Q: The target is a VOC domain-containing protein from Actinomycetota: MTMTTRILSVSVPVDDQDAALRYYTEVLGCELRADDEPWPGARYIEVVPPGSDVGLVLLRADSGIPVAVRLGTTDADAAHQRLSAAGTPPETEVLRWEGVPPMFAFADPEGNQLVYLEDAPAPGA

The starting design is a 72-residue minibinder: SKEEERKRRRALLIIILLFERIYYLSRIPGEKIEEELEELVKFFEKMVEALKKKDYKKFDKILEDYKKWQAQ

The predicted pose of the binder on its target:
């Protein structure tokens, strides 16, 4: 069986999170999935477009939180090995921290940042 | 430089992983988790500040301190 990959969420850089939240929910019809602030200045807003379960994470560009594409996998070790075998080894190993899905981060050739997360809960579930 | 760009890319990836850890831990109730989260946020903020200043030696020192703290 080939491991499967799904998109969990993508980051959308915004300047004004309140205005963006209104646009995405009122104009685009997205449902609000999360709006919390785990520490001061790190407001995390995630909305889901109608007909999709992929989240859009509305992040301030100056928050210090990098934009990323978050990918779900059924096998993080297999994903890591595939990238290594292709000659593009990820900068990190698969990390297994308590309370967090197994995960690793990497960049594509243009420097766009991605994360694989193993068996992360479906957004909104 | 090419070396500086590599250092920047690596630092950004580490920051992403620390953010993911903070995100998931913040959803777990418990006094021990809250204490761990407070320390993790302190490391995260220091690393972000060092990255903004392009001070990669300081970034690596903070990361080393984090790894030692985590191993306790």
């Amino acid at each position: 069986m080939t491991m499967t990959t799904r998109i969990l969420s993508v980051s959308v850089p915004v300047d004004d999170q309140d205005a963006a939240l209104r646009y995405y929910t009122e104009v685009l019809g997205c449902e609000l999935r999360a709006d919390d602030e785990p520490w001061p200045g790190a407001r995390y807003i995630e909305v889901v477009p109608p007909g999709s379960d992929v989240g859009l994470v509305l992040l301030r560009a100056d928050s210090g939180i990098p934009v990323a594409v978050r990918l779900g996998t059924t096998d993080a070790d297999a994903a890591h090995q595939r990238l290594s075998a292709a000659g593009t080894p990820p900068e990190t190993e698969v990390l297994r921290w308590e309370g967090v899905p197994p995960m690793f981060a990497f960049a594509d050739p243009e420097g766009n940042q991605l994360v694989y997360l193993e068996d992360a809960p479906a957004p909104g579930a | 430089s090419k070396e500086e760009e590599r250092k920047r890319r690596r630092a950004l990836l580490i920051i992403i992983l620390l953010f993911e850890r903070i995100y998931y831990l913040s959803r777990i109730p418990g006094e021990k988790i809250e204490e761990e989260l407070e320390e993790l946020v302190k490391f995260f903020e220091k690393m972000v500040e060092a990255l903004k200043k392009k001070d990669y030696k300081k970034f690596d020192k903070i990361l080393e301190d984090y790894k030692k703290w985590q191993a306790q």

Where do they meet?

A: The binder's first helix lies across the target's strands and neighbouring loops, with its second helix alongside. The site mixes nonpolar target residues, such as Trp39, Pro66 and Met103, with charged ones, including Asp36 and Arg70. All structures and outcomes here are computed predictions, not assay measurements.

Q: Each round changes the template, the best binder so far. What does Ile16Ala+Leu18Lys do?

A: In the first helix, Ile16 rests against target Pro66 and Gln113, while Leu18 grazes target Trp97. Predicted binding is greatly reduced. No reliable pose emerges; lost packing or the added charge could be responsible.

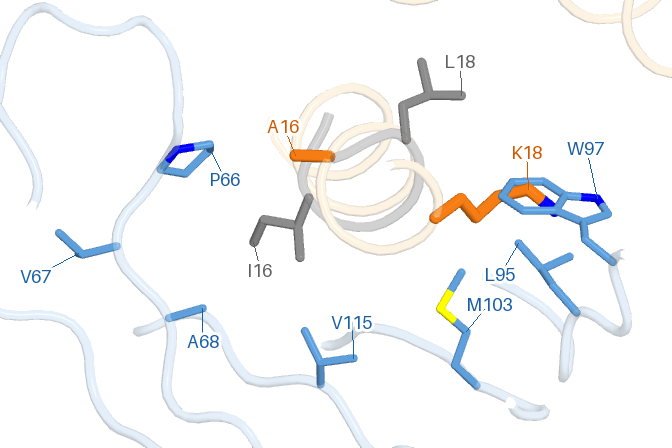
Ile16Ala+Leu18Lys laid onto the earlier pose near target Pro66 and Trp97, with old side chains gray, new ones orange and target residues blue. Each close-up shows one of several predicted models, with close polar atoms joined by dashes; the discussion ignores those that don't recur across predictions.

Q: And Ile16Val+Phe19Leu?

A: Besides Ile16, this replaces Phe19, which sits among target Trp39, Tyr44 and Ile65. The pair is far inferior by the score. The binder docks differently, with Val16 on target Met103 and Leu19 on target Leu95 and Met103. Either smaller side chain might loosen the original fit.

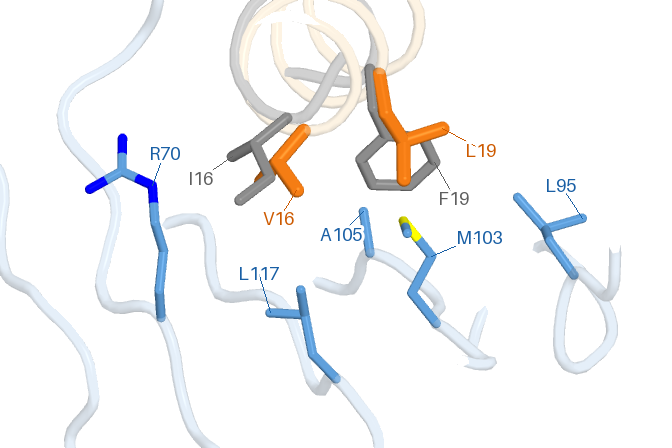
Ile16Val+Phe19Leu near target Leu95 and Met103, with the old binder laid onto the new pose.

Q: What about Phe19Leu alone?

A: With only that ring removed from its mostly aromatic surroundings, predicted binding is still sharply reduced. Leu19 meets target Leu95, Trp97 and Met103 in a different pose, suggesting that the ring holds the helix in place.

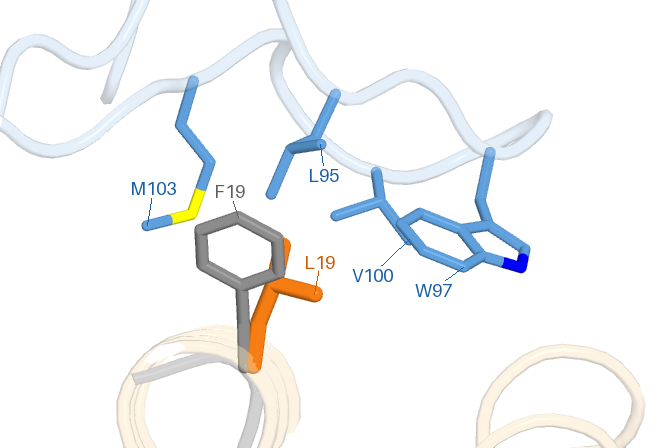
Phe19Leu near target Leu95, Trp97 and Met103, with the old binder laid onto the new pose.

Q: How does Ile16Phe fare?

A: It replaces the isoleucine on target Pro66 and Gln113. Predicted binding is improved, and this becomes the template. Phe16 keeps target Pro66 and reaches Ala68, Arg70 and Val115. Binder Tyr23 also gains a hydrogen bond to target Asp36, and the binder's Leu13 backbone gains one to target Gln113, so the whole helix may sit better.

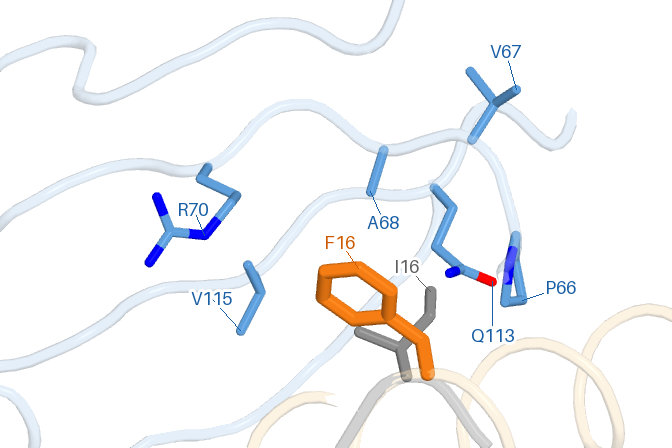
Ile16Phe beside target Pro66, Ala68, Arg70 and Val115.

Q: What happens with Leu13Asp+Arg21Trp?

A: Leu13 lies against target Glu91, Ala105, Phe106 and Gln113, and Arg21 against target Trp97. The result is much inferior by the score. The pose shifts, leaving Asp13 near the like-charged target Glu46 and Trp21 on target Gly64 and Ile65. An acid may suit leucine's patch poorly, but the bulky tryptophan could also be responsible.

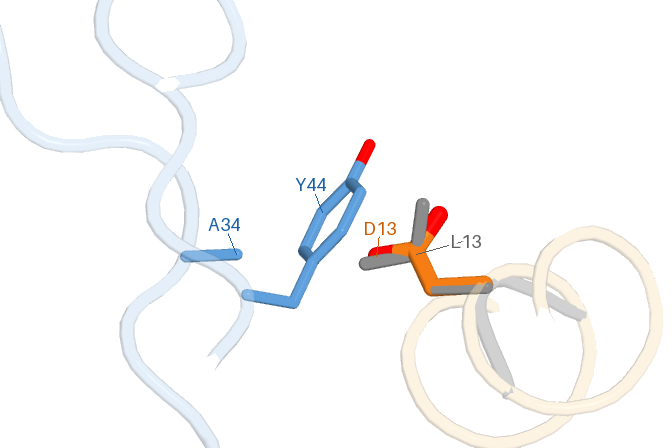
Leu13Asp near target Ala34 and Tyr44, with the old binder laid onto the new pose.

Q: And Phe19Met+Glu20Lys?

A: Phe19 occupies the target's Trp39 patch, while Glu20 forms a salt bridge with target Arg70 and touches Met103. Predicted binding is heavily reduced, with no dependable pose. Losing the ring and bringing a positive charge toward arginine could both hurt.

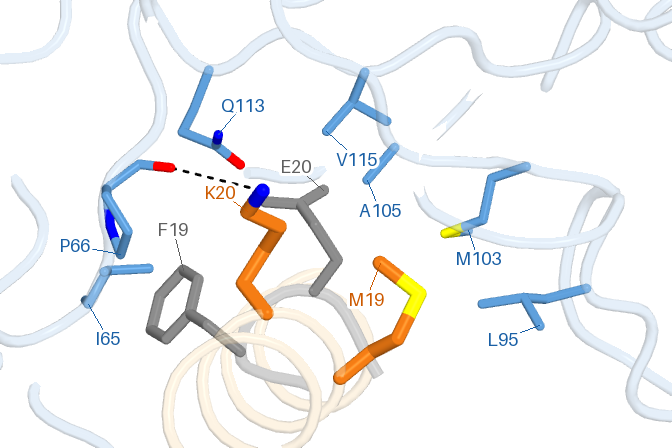
Phe19Met+Glu20Lys with target Ile65, Pro66 and Met103.

Q: What does Phe16Val give?

A: It removes the ring spanning target Pro66, Ala68, Arg70 and Val115. By the score, it is far inferior. Val16 ends up on target Leu117 in another pose; its short, branched shape may fit the original spot badly.

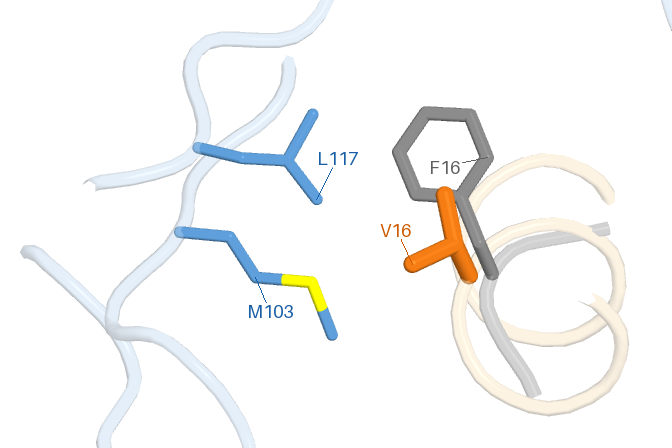
Phe16Val near target Met103 and Leu117, with the old binder laid onto the new pose.

Q: And Phe16Asn?

A: The same ring leaves the same patch. Predicted binding is improved, and Asn16 enters the template. It touches only target Pro66. Binder Leu12 picks up target Gln113, but other contacts go, including binder Tyr23's hydrogen bond to target Asp36. The contacts do not explain the gain, and neither size nor hydrophobicity orders the results here.

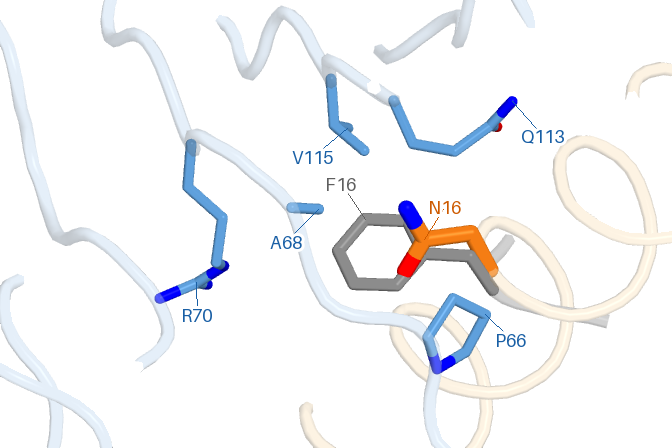
Phe16Asn beside target Pro66, Ala68 and Gln113.

Q: What about Arg9Gln?

A: Arg9, early in the first helix, leans on target Gly111. Predicted binding is essentially unchanged, so the template stays. Gln9 hydrogen-bonds to the target's Gly111 backbone and to Gln113, but these bonds may merely replace ones with water.

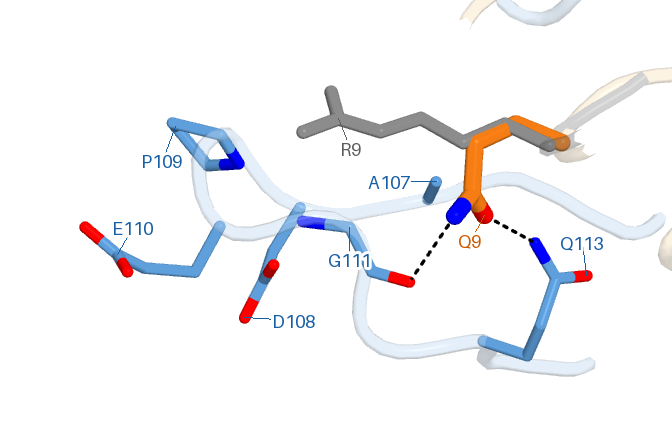
Arg9Gln beside target Gly111 and Gln113.

Q: And Arg9Asn?

A: Starting from the same contact with target Gly111, it scores about level and is not kept. Asn9 rests on target Ala107, and binder Tyr23 regains its bond to target Asp36. The position seems tolerant.

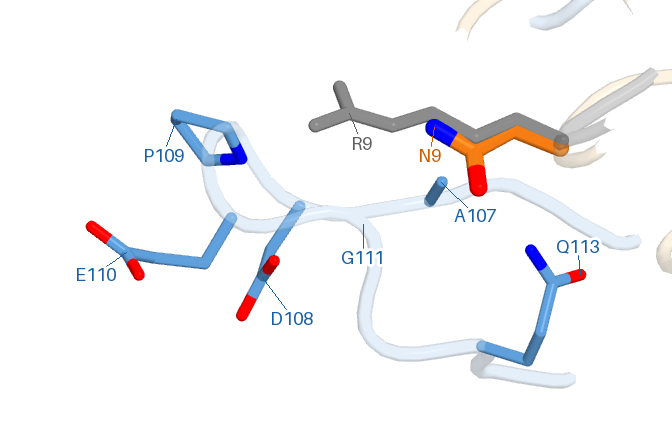
Arg9Asn beside target Ala107 and Gly111.

Q: What does Lys52Gln do?

A: Lys52, in the second helix, only brushes target Asp62. The change leaves predicted binding much the same, and the template stands. Gln52 has no lasting target contact, suggesting that this edge contributes little.

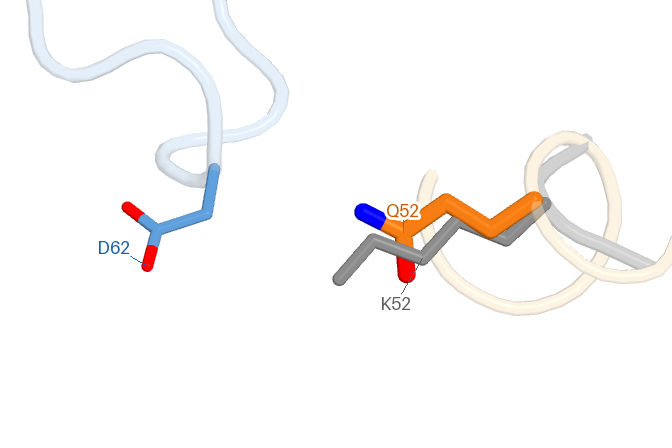
Lys52Gln near target Asp62.

Q: How about Tyr23Phe?

A: In the template, Tyr23 lies against target Pro38 and Tyr44. Predicted binding is greatly reduced. The binder cannot be placed reliably, although only a hydroxyl is missing. That group's ability to bond with target Asp36 may matter, but this template lacks the bond, so the explanation is uncertain.

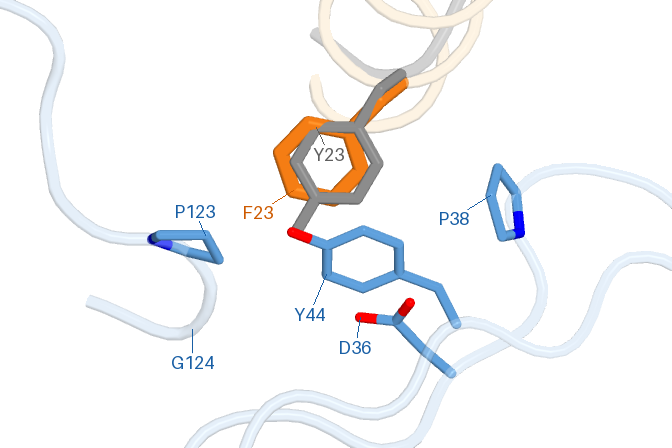
Tyr23Phe laid onto the earlier pose near target Asp36, Pro38 and Tyr44.

Q: And Glu20Arg+Tyr23Asp?

A: Glu20 pairs with target Arg70, and Tyr23 covers target Pro38 and Tyr44. This variant is far inferior by the score and has no trustworthy pose. Either change could create repulsion, Arg20 with target Arg70 or Asp23 with target Asp36, and the tyrosine's packing is lost too.

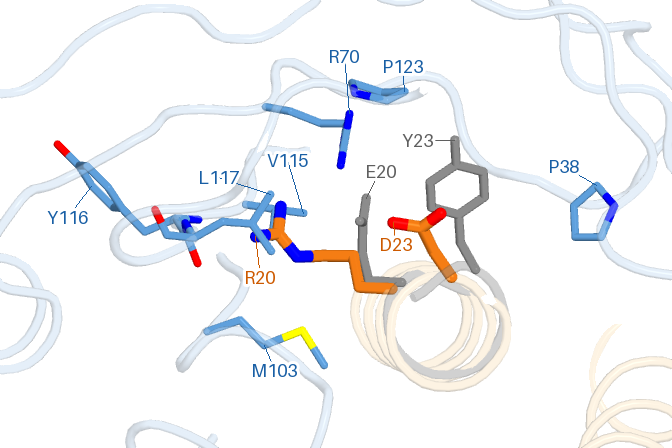
Glu20Arg+Tyr23Asp laid onto the earlier pose near target Pro38, Arg70 and Met103.

Q: What comes of Arg9Glu+Leu13Gln?

A: Arg9 touches target Gly111, and Leu13 touches target Glu91, Ala105 and Phe106. Predicted binding is about unchanged, and neither change is kept. Glu9 stays on target Gly111, and Gln13 on target Ala105 and Phe106. Glutamine's uncharged side chain may supply enough of leucine's packing.

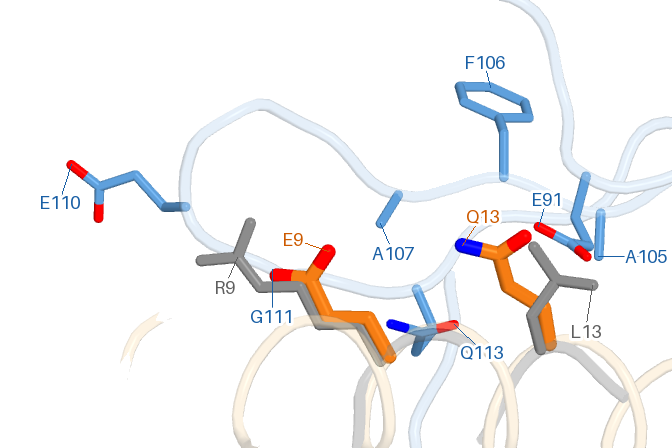
Arg9Glu+Leu13Gln beside target Ala105, Phe106 and Gly111.

Q: And Arg9Asn+Leu37Ile?

A: Arg9 sits on target Gly111, while Leu37, in the second helix, has no consistent target contact. The pair is superior by the score and becomes the template. Asn9 meets target Ala107, Ile37 skims target Pro38, and binder Tyr23 both hydrogen-bonds to and presses against target Asp36. Since Arg9Asn alone is neutral, Leu37Ile appears to matter, by itself or in combination, perhaps by adjusting how the helices pack.

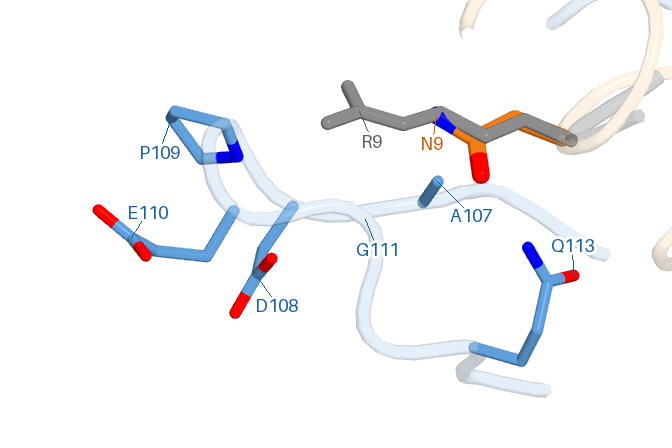
Arg9Asn beside target Ala107, Gly111 and Gln113.

Q: What does Leu12Gln do?

A: Leu12 contacts target Pro66 and Gln113. Predicted binding holds roughly steady, so the template remains. Gln12 keeps both partners and adds a hydrogen bond to target Gln113, while binder Gln70 gains one to target Trp97. The cost of shedding water may offset these bonds.

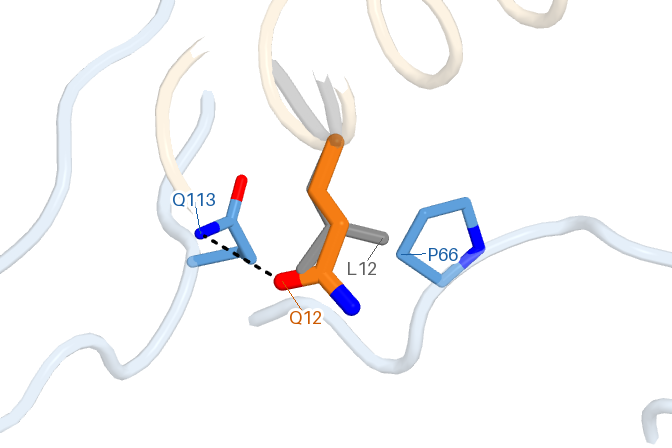
Leu12Gln beside target Pro66 and Gln113.

Q: Which design is best overall?

A: The one carrying Arg9Asn+Ile16Asn+Leu37Ile, which is far superior to the start by the score and has a confidently predicted interface: SKEEERKRNRALLIINLLFERIYYLSRIPGEKIEEEIEELVKFFEKMVEALKKKDYKKFDKILEDYKKWQAQ

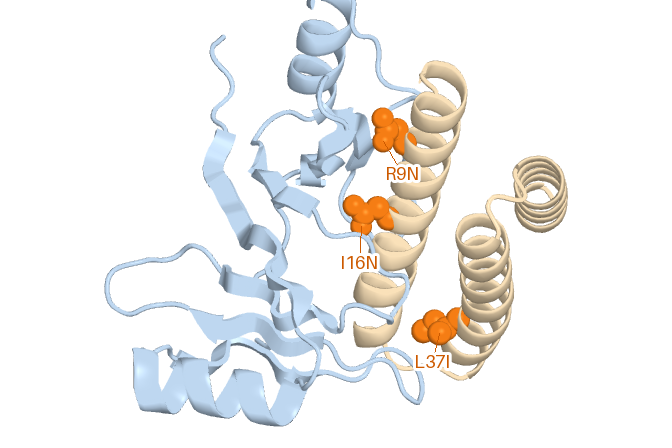
The whole final complex, with the target pale blue, the binder pale orange and side chains that differ from the start as orange spheres.

Q: What does this target want from a binder?

A: The predictions favor a first helix with Phe19 against target Trp39, Tyr44 and Ile65, and Tyr23, hydroxyl included, beside target Asp36 and Pro38. They also appear to favor an acid at binder position 20, facing target Arg70, and an uncharged residue at 13, though both are changed only in pairs. Binder Leu17 on target Met103 and Tyr24 bonded to target Arg70 extend the modelled interface but are never varied.

At binder position 16, asparagine leads, followed by phenylalanine and then isoleucine. Isoleucine is favored at 37 alongside Asn9, while positions 9, 12 and 52 tolerate the polar swaps tried without clear benefit. The predictions argue against valine at 16, leucine at 19 and phenylalanine at 23, and less certainly against a positive charge at 20 or aspartate at 13 or 23.